The starting design is a 94-residue helical minibinder against a DUF1801 domain-containing protein from Bacteroidota.

Target: MKANTIKIITVDDYIATQPFEKREMLEQLRSIIQSTVPKASEGISYMLPTYKQDGHLVGFGVNKKGCSFYCMNPKIADQLPEEFKNLKWSASTIHFTLDEKLPVTILKKIIRFRVKENAQRAVSKSLKTKKK

Starting design: NKEDKRKKALAELDILKDALENIASKLKRAGELTYKALKILQRYVNELEKKLDKIKKAAKENDVVDEEIEERFEAIEKLIKDLKKELEKRLKKH

A model of the two together, with the target as the first chain:
Amino acid sequence: MKANTIKIITVDDYIATQPFEKREMLEQLRSIIQSTVPKASEGISYMLPTYKQDGHLVGFGVNKKGCSFYCMNPKIADQLPEEFKNLKWSASTIHFTLDEKLPVTILKKIIRFRVKENAQRAVSKSLKTKKK
Amino acid sequence: NKEDKRKKALAELDILKDALENIASKLKRAGELTYKALKILQRYVNELEKKLDKIKKAAKENDVVDEEIEERFEAIEKLIKDLKKELEKRLKKH
């Protein structure tokens, strides 16, 4: 479809330019995010799929061995229940190899946690600007 | 605290590395790239290099640079250098 297109404006563009074997997992990550946060704005930042709701929320991309899920909070792994700590974290990024099944329920919980964080940050900012 | 700032730097470097590797993958795949496409990729690499510079500056100012962060700096710097060289080479052929 857009195999020779280099200009990446949409998440569709990003996925179409990836190796065929990675596309199914990318679409699964996209579907998990869209179904969890249908109001989030989908776009491209740093040439990577990103979602915004009250600021940067989550994102995804390819890596050498498979795909990455970006939680965009430096402390997220420390703030989640023990069951979430078995994922392959690097700071706030989760790495998946293509032979893994995505942990859909866990990823949805992570996304909802991020929604709460962003909303709370937005409320705190609003209260500071309204003082006096 | 320093540990939060350290983790922030690592997260940003991971995202930056994936973005640069995505560009590298586009240059390695078969098929010809137009001059305009190559210029767009060149601009993207330059923008990502500026992001690396900001991350490096912040990490140094916060005194959080360690062996793990330095390894990421080196890997990303090598990616940028290799990408710039390849892009320059291909642009000369147009």

Binder helix 1 makes most of the contacts: Asp4 and Lys7 form salt bridges with target Lys75 and Asp78, Ile15 rests against target Tyr46 and Tyr70, and Asp18 hydrogen-bonds to target Ser68 and Tyr70. The following loop and helix 2 meet target Ile6, Tyr46 and Met47, while Arg72 on helix 3 reaches target Ser90. All structures and outcomes here come from prediction, with no binding measured. Substitutions always refer to the binder.

## Round 1: K26L

K26L is predicted to boost binding and becomes the running best. Lys26, on helix 1, both touches and hydrogen-bonds to target Thr17, whereas leucine keeps only the packing. A compact nonpolar side chain probably suits this spot better than a flexible charged one, even at the price of the hydrogen bond.

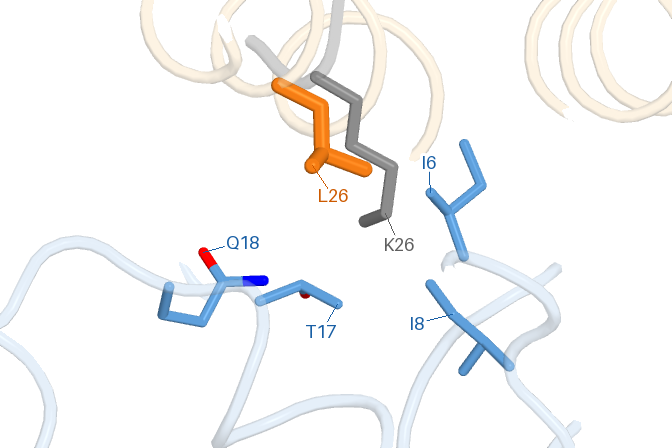
K26L beside target Ile6, Ile8, Thr17 and Gln18, with the old side chain gray, the new one orange and target residues blue. Here and below, any dashes link polar atoms that lie close in one sampled model; the text goes by what most predictions agree on, which may be fewer bonds.

## Round 2: D18V

With D18V, computed binding goes down sharply, and Asp18 stays. Its carboxylate, on helix 1, accepts hydrogen bonds from target Ser68 and Tyr70. Valine has no polar side-chain atoms to offer these hydroxyls, which likely explains why the binder can no longer be placed reliably.

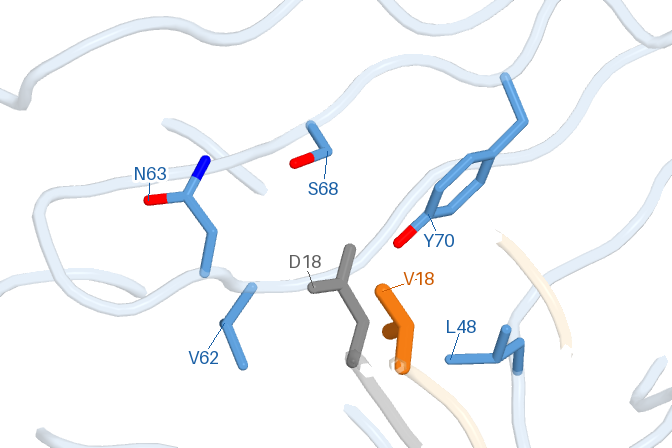
D18V with target Leu48, Val62, Ser68 and Tyr70.

## Round 3: I15V/E21T/Y44L

I15V/E21T/Y44L is strongly disfavored by the calculation and is dropped. In the running best, Ile15 sits among target Tyr46, Leu48 and Tyr70, Glu21 touches target Lys64, and Tyr44 lies against target Met47 while hydrogen-bonding to the Ile8 backbone. All three side chains shrink, but without a trustworthy model of the complex, the loss cannot be assigned to any one.

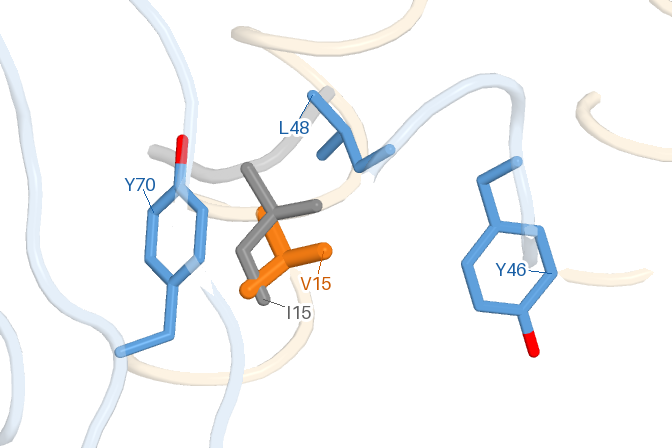
I15V near target Tyr46, Leu48 and Tyr70.

## Round 4: I15Y/E21T/Y44L

I15Y/E21T/Y44L is predicted to bind far worse than the running best, which stands. The binding mode is again uncertain. Tyrosine may crowd the hydrophobic patch that Ile15 occupies, but E21T and Y44L are shared with round 3 and could account for both results.

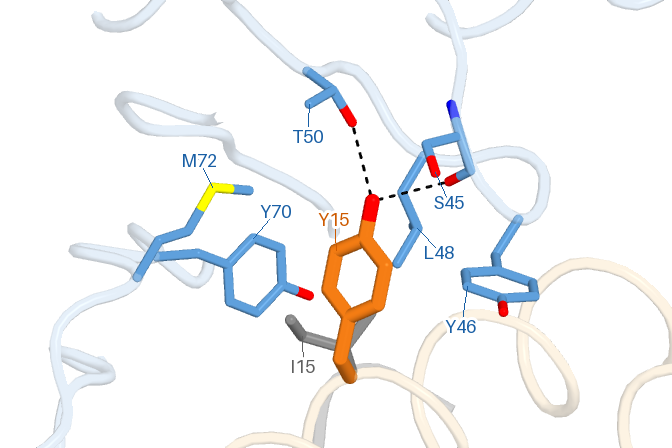
I15Y among target Tyr46, Leu48, Tyr70 and Met72.

## Round 5: L16V/N22W/A37R/L48M

L16V/N22W/A37R/L48M is predicted to be highly deleterious and is discarded. Beforehand, Leu16 grazes target Tyr46, Asn22 hydrogen-bonds to target Gln18, and Ala37 and Leu48 contact target Ile6 and Met47, respectively. Tryptophan and arginine add considerable bulk at the interface, so crowding is plausible, though no dependable complex emerges to confirm it.

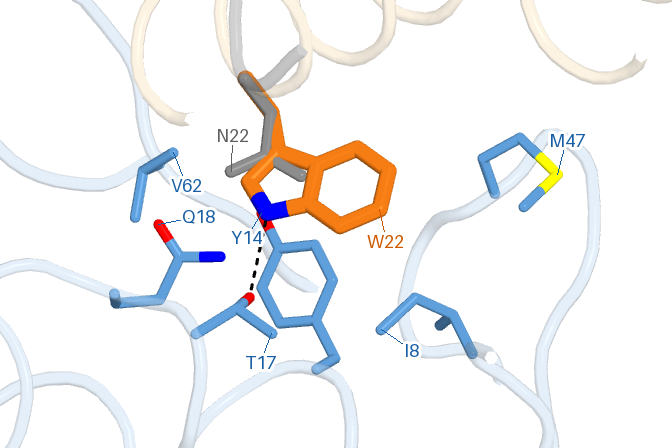
N22W with target Tyr14, Thr17, Gln18, Met47 and Val62.

## Round 6: I69V

I69V is predicted to be neutral and is not kept. Neither isoleucine nor valine at this helix 3 position has a lasting contact with the target, so removing a methyl group presumably leaves the interface undisturbed.

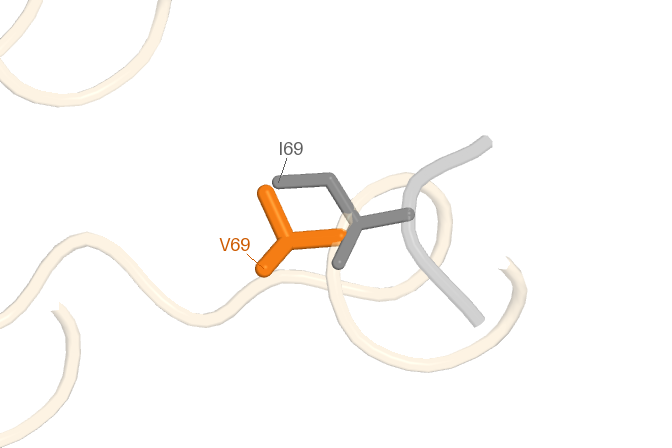
I69V, with no target residue close enough to draw.

## Round 7: D4T/K36E/L48R

D4T/K36E/L48R is predicted to diminish binding greatly, so the running best is unchanged. Threonine cannot reproduce the salt bridge from Asp4 to target Lys75, and arginine brings a charge to where Leu48 meets target Met47. Lys36 has no regular target partner. Either interface change could be costly, but the variant's placement is too uncertain to tell.

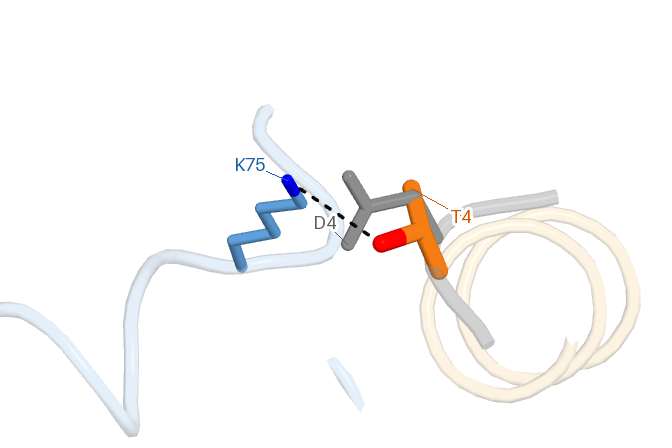
D4T next to target Lys75.

## Round 8: A11S/A37S/I40Y

A11S/A37S/I40Y is predicted to bind far better and becomes the running best. On helix 1, Ala11 only brushes target Ala91 and Ser92, whereas Ser11 hydrogen-bonds to both the side chain and backbone of Ser92. On helix 2, Ser37 keeps alanine's contact with target Ile6 and adds a hydrogen bond to its backbone. Ile40 has no steady partner, but Tyr40 reaches target Lys7 and bonds to the Ile8 backbone, an interaction that binder Tyr44 gives up.

Elsewhere, binder Glu21 gains a salt bridge with target Lys64, and binder Ile23 and Leu26 pick up target Met47 and Ile6 as Leu48 and Leu41 release them. The new hydroxyls probably help by satisfying exposed backbone groups, though their individual shares are unknown.

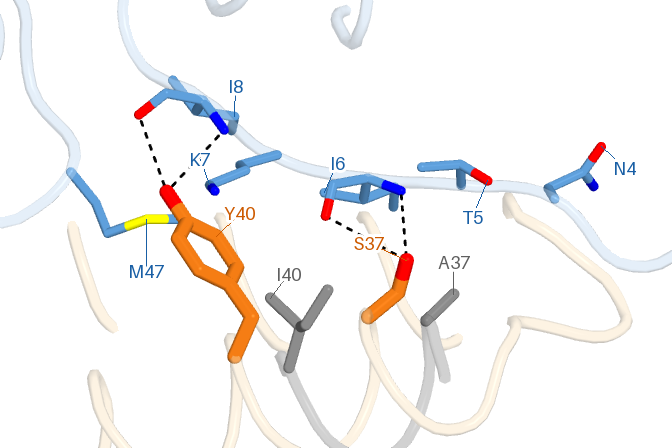
I40Y and A37S along target Asn4, Thr5, Ile6, Lys7 and Ile8, with Met47.

## Round 9: D4R/D18F/L33V

Under D4R/D18F/L33V, computed binding goes down steeply, and the set is dropped. Asp4 lies against target Lys75, and arginine puts a like charge there. Phe18 contacts target Tyr70, Thr93 and His95 but forfeits the hydrogen bonds to Ser68 and Tyr70. In the loop, Val33 retains target Ile6 and loses Asn4, and binder Glu21 also loses its salt bridge. Given round 2, removing Asp18 is a likely contributor.

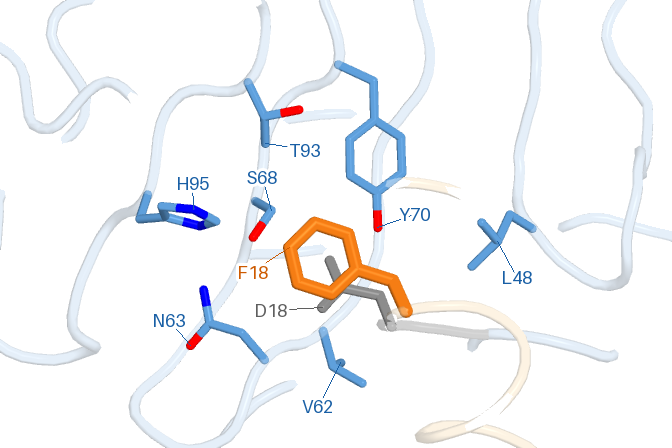
D18F with target Ser68, Tyr70, Thr93 and His95.

## Round 10: S37D

S37D is predicted to bind worse, so Ser37 stays. Aspartate still touches target Ile6 and bonds to its backbone. However, binder Ala30 and Glu32 lose their backbone hydrogen bonds with target Asn4, and Leu41 replaces Leu26 against Ile6. The larger, charged side chain may nudge the target's N-terminal segment out of position.

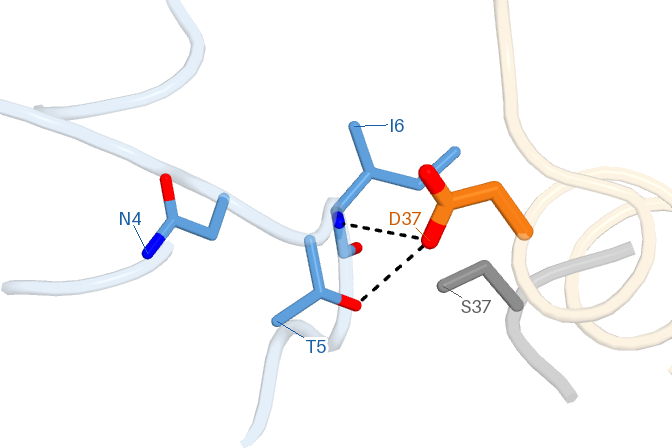
S37D beside target Asn4, Thr5 and Ile6.

## Round 11: Y44N

Y44N is predicted to be beneficial and joins the running best. Both tyrosine and asparagine contact target Met47 from helix 2, so the contacts do not explain the gain. The large ring may have become dispensable once Tyr40 took over its bond to the target Ile8 backbone.

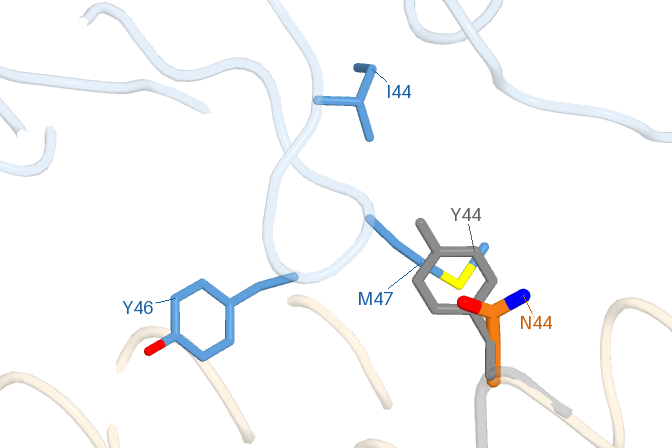
Y44N near target Ile44, Tyr46 and Met47.

## Round 12: A19S/A30F/L33I/L48F

A19S/A30F/L33I/L48F is favored by the calculation and is carried forward. Position 19 trades contact with target Leu48 for a serine hydrogen bond to the Tyr46 backbone. At the end of helix 1, Phe30 keeps alanine's backbone bond to target Asn4 and adds packing against Asn4, Ile6 and Thr17. Ile33 holds target Ile6 but lets go of Asn4.

On helix 2, Phe48 spans target Tyr46 and Met47, where leucine reaches only Tyr46, and binder Leu16 also settles against Tyr46. Fuller coverage of these nonpolar surfaces is a reasonable explanation, although no substitution is tested alone.

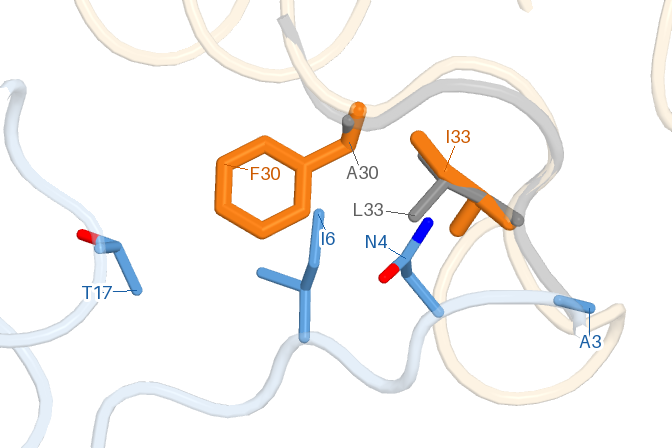
A30F and L33I with target Ala3, Asn4, Ile6 and Thr17.

## Round 13: E32G/K60E/R72K

E32G/K60E/R72K leaves computed binding about level and is not adopted. Gly32 loses glutamate's contact with target Ala3 but preserves the backbone bonds with Asn4. Position 60 stays clear of the target, and Lys72 only skims target Ser90, to which arginine hydrogen-bonds. Binder Phe30 also loses its Asn4 bond and Thr17 contact, apparently at little net cost.

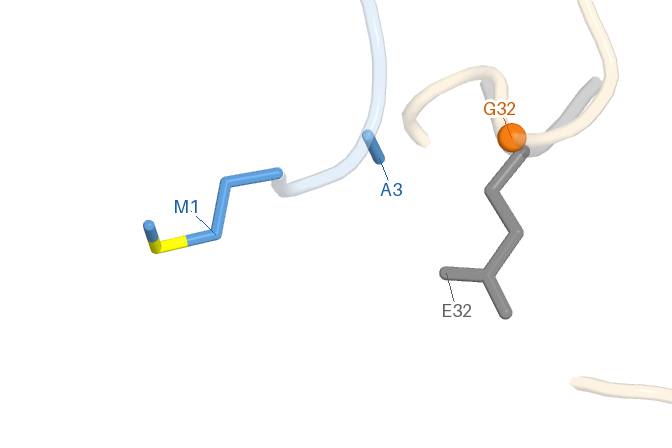
E32G near target Met1 and Ala3.

## Round 14: E32D

E32D is predicted to be neutral, and Glu32 remains. Aspartate keeps the contact with target Ala3 and the backbone bonds with Asn4, although binder Phe30 loses its own bond to Asn4. Together with the glycine variant, this suggests that position 32 works mainly through its backbone.

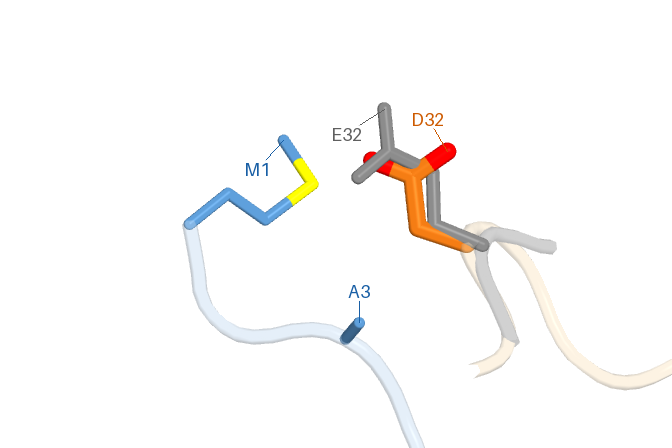
E32D beside target Met1 and Ala3.

## Round 15: K7R/N22L/F48W

K7R/N22L/F48W is predicted to bind about as well as the running best, which is retained. Arg7 preserves lysine's salt bridge with target Asp78 and its contact with Pro74, and Trp48 covers target Tyr46 and Met47 as phenylalanine does. Leu22 exchanges a hydrogen bond to target Gln18 for nonpolar contact with Tyr14 and Met47. These look like even trades, though opposing effects could cancel.

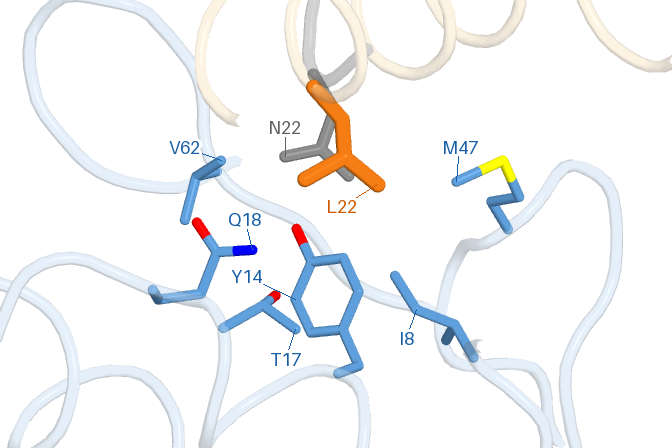
N22L among target Tyr14, Gln18, Met47 and Val62.

## Round 16: G31K

G31K is neither favored nor disfavored by the calculation and is left out. This loop position has no persistent target contact as glycine or lysine, so the added side chain probably faces solvent. Neighboring Phe30 loses its bond to target Asn4 and its contact with Thr17 without an evident penalty.

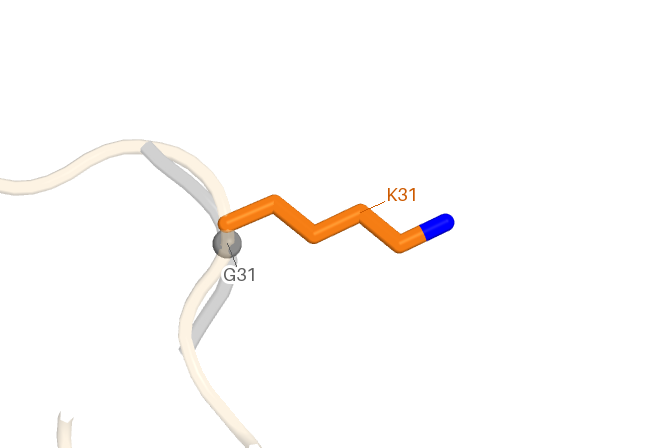
G31K, with no target residue within drawing range.

## Round 17: R72K

With R72K, computed binding hardly moves, and Arg72 stays. The shorter lysine makes only glancing contact with target Ser90 in place of arginine's hydrogen bond. In agreement with round 13, that bond seems to contribute little.

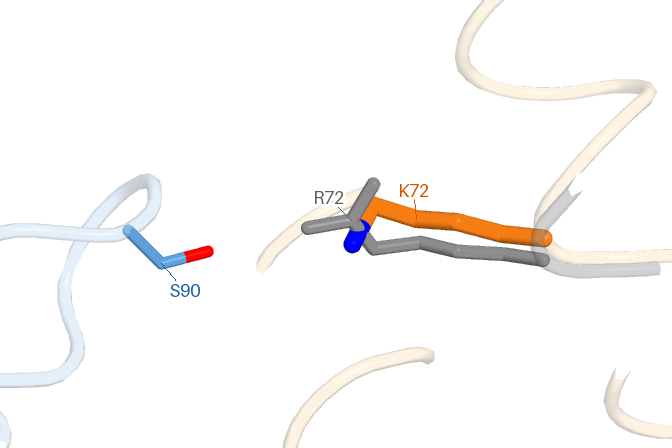
R72K next to target Ser90.

## Round 18: L16D/S19E/F48P

L16D/S19E/F48P is predicted to diminish binding severely and is rejected. Asp16 loses leucine's contact with target Tyr46, and Glu19 touches that residue without serine's bond to its backbone. Pro48 gives up both target Tyr46 and Met47 and may distort helix 2. Binder Phe30 also disengages from target Asn4. Stripping nonpolar cover from Tyr46 while adding charges nearby probably drives the loss.

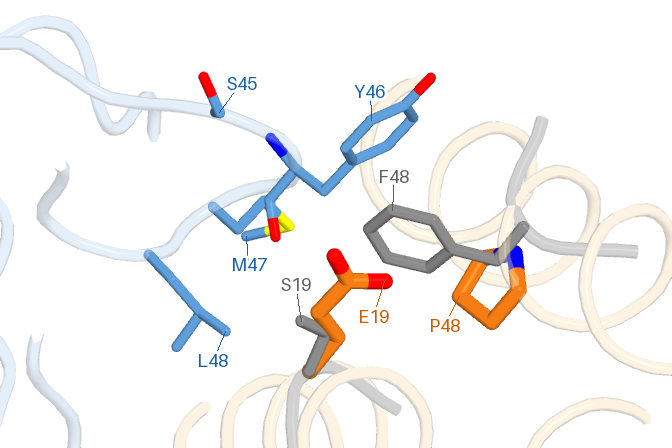
S19E and F48P with target Ser45, Tyr46, Met47 and Leu48.

## The best design and what the target wants

The overall best is the round 12 design, carrying A11S/A19S/K26L/A30F/L33I/A37S/I40Y/Y44N/L48F. It has a confidently modelled interface and is predicted to bind far better than the start.

Final design: NKEDKRKKALSELDILKDSLENIASLLKRFGEITYKSLKYLQRNVNEFEKKLDKIKKAAKENDVVDEEIEERFEAIEKLIKDLKKELEKRLKKH

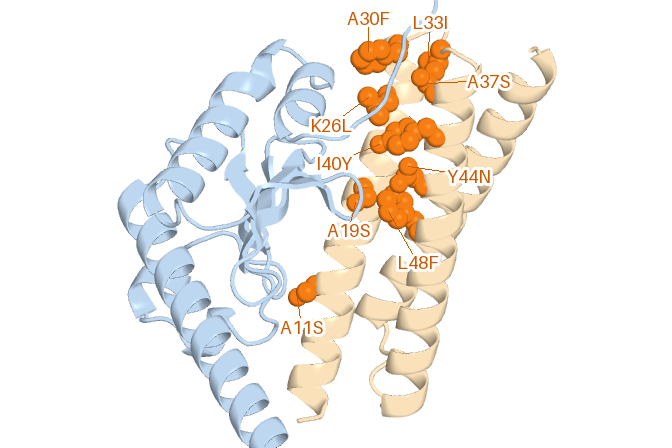
The whole final complex, with the target pale blue, the binder pale orange and side chains that differ from the start as orange spheres.

The predictions favor an aspartate at binder position 18, facing the hydroxyls of target Ser68 and Tyr70. Around target Tyr46 and Met47, they favor nonpolar cover from binder Ile15, Leu16, Ile23 and an aromatic residue at 48, with the smaller asparagine preferred to tyrosine at 44.

Along the target's N-terminal segment, the preferred design combines hydrophobic side chains around Ile6 (binder Leu26, Phe30 and Ile33) with hydrogen bonds to the backbone from binder Ser37 and Tyr40. Small hydroxyl side chains at binder positions 11 and 19 similarly reach the backbone of target Ser92 and Tyr46. Binder Asp4, Lys7 and Glu21 supply charges complementary to target Lys75, Asp78 and Lys64. Many of these preferences rest on grouped substitutions or modelled contacts alone.

The calculations argue against a hydrophobic residue at binder position 18 and an aspartate at 37. Less certainly, they disfavor a positive charge at 4, acids at 16 and 19, and arginine or proline at 48. Binder positions 31, 32, 60, 69 and 72 appear tolerant of the substitutions tried.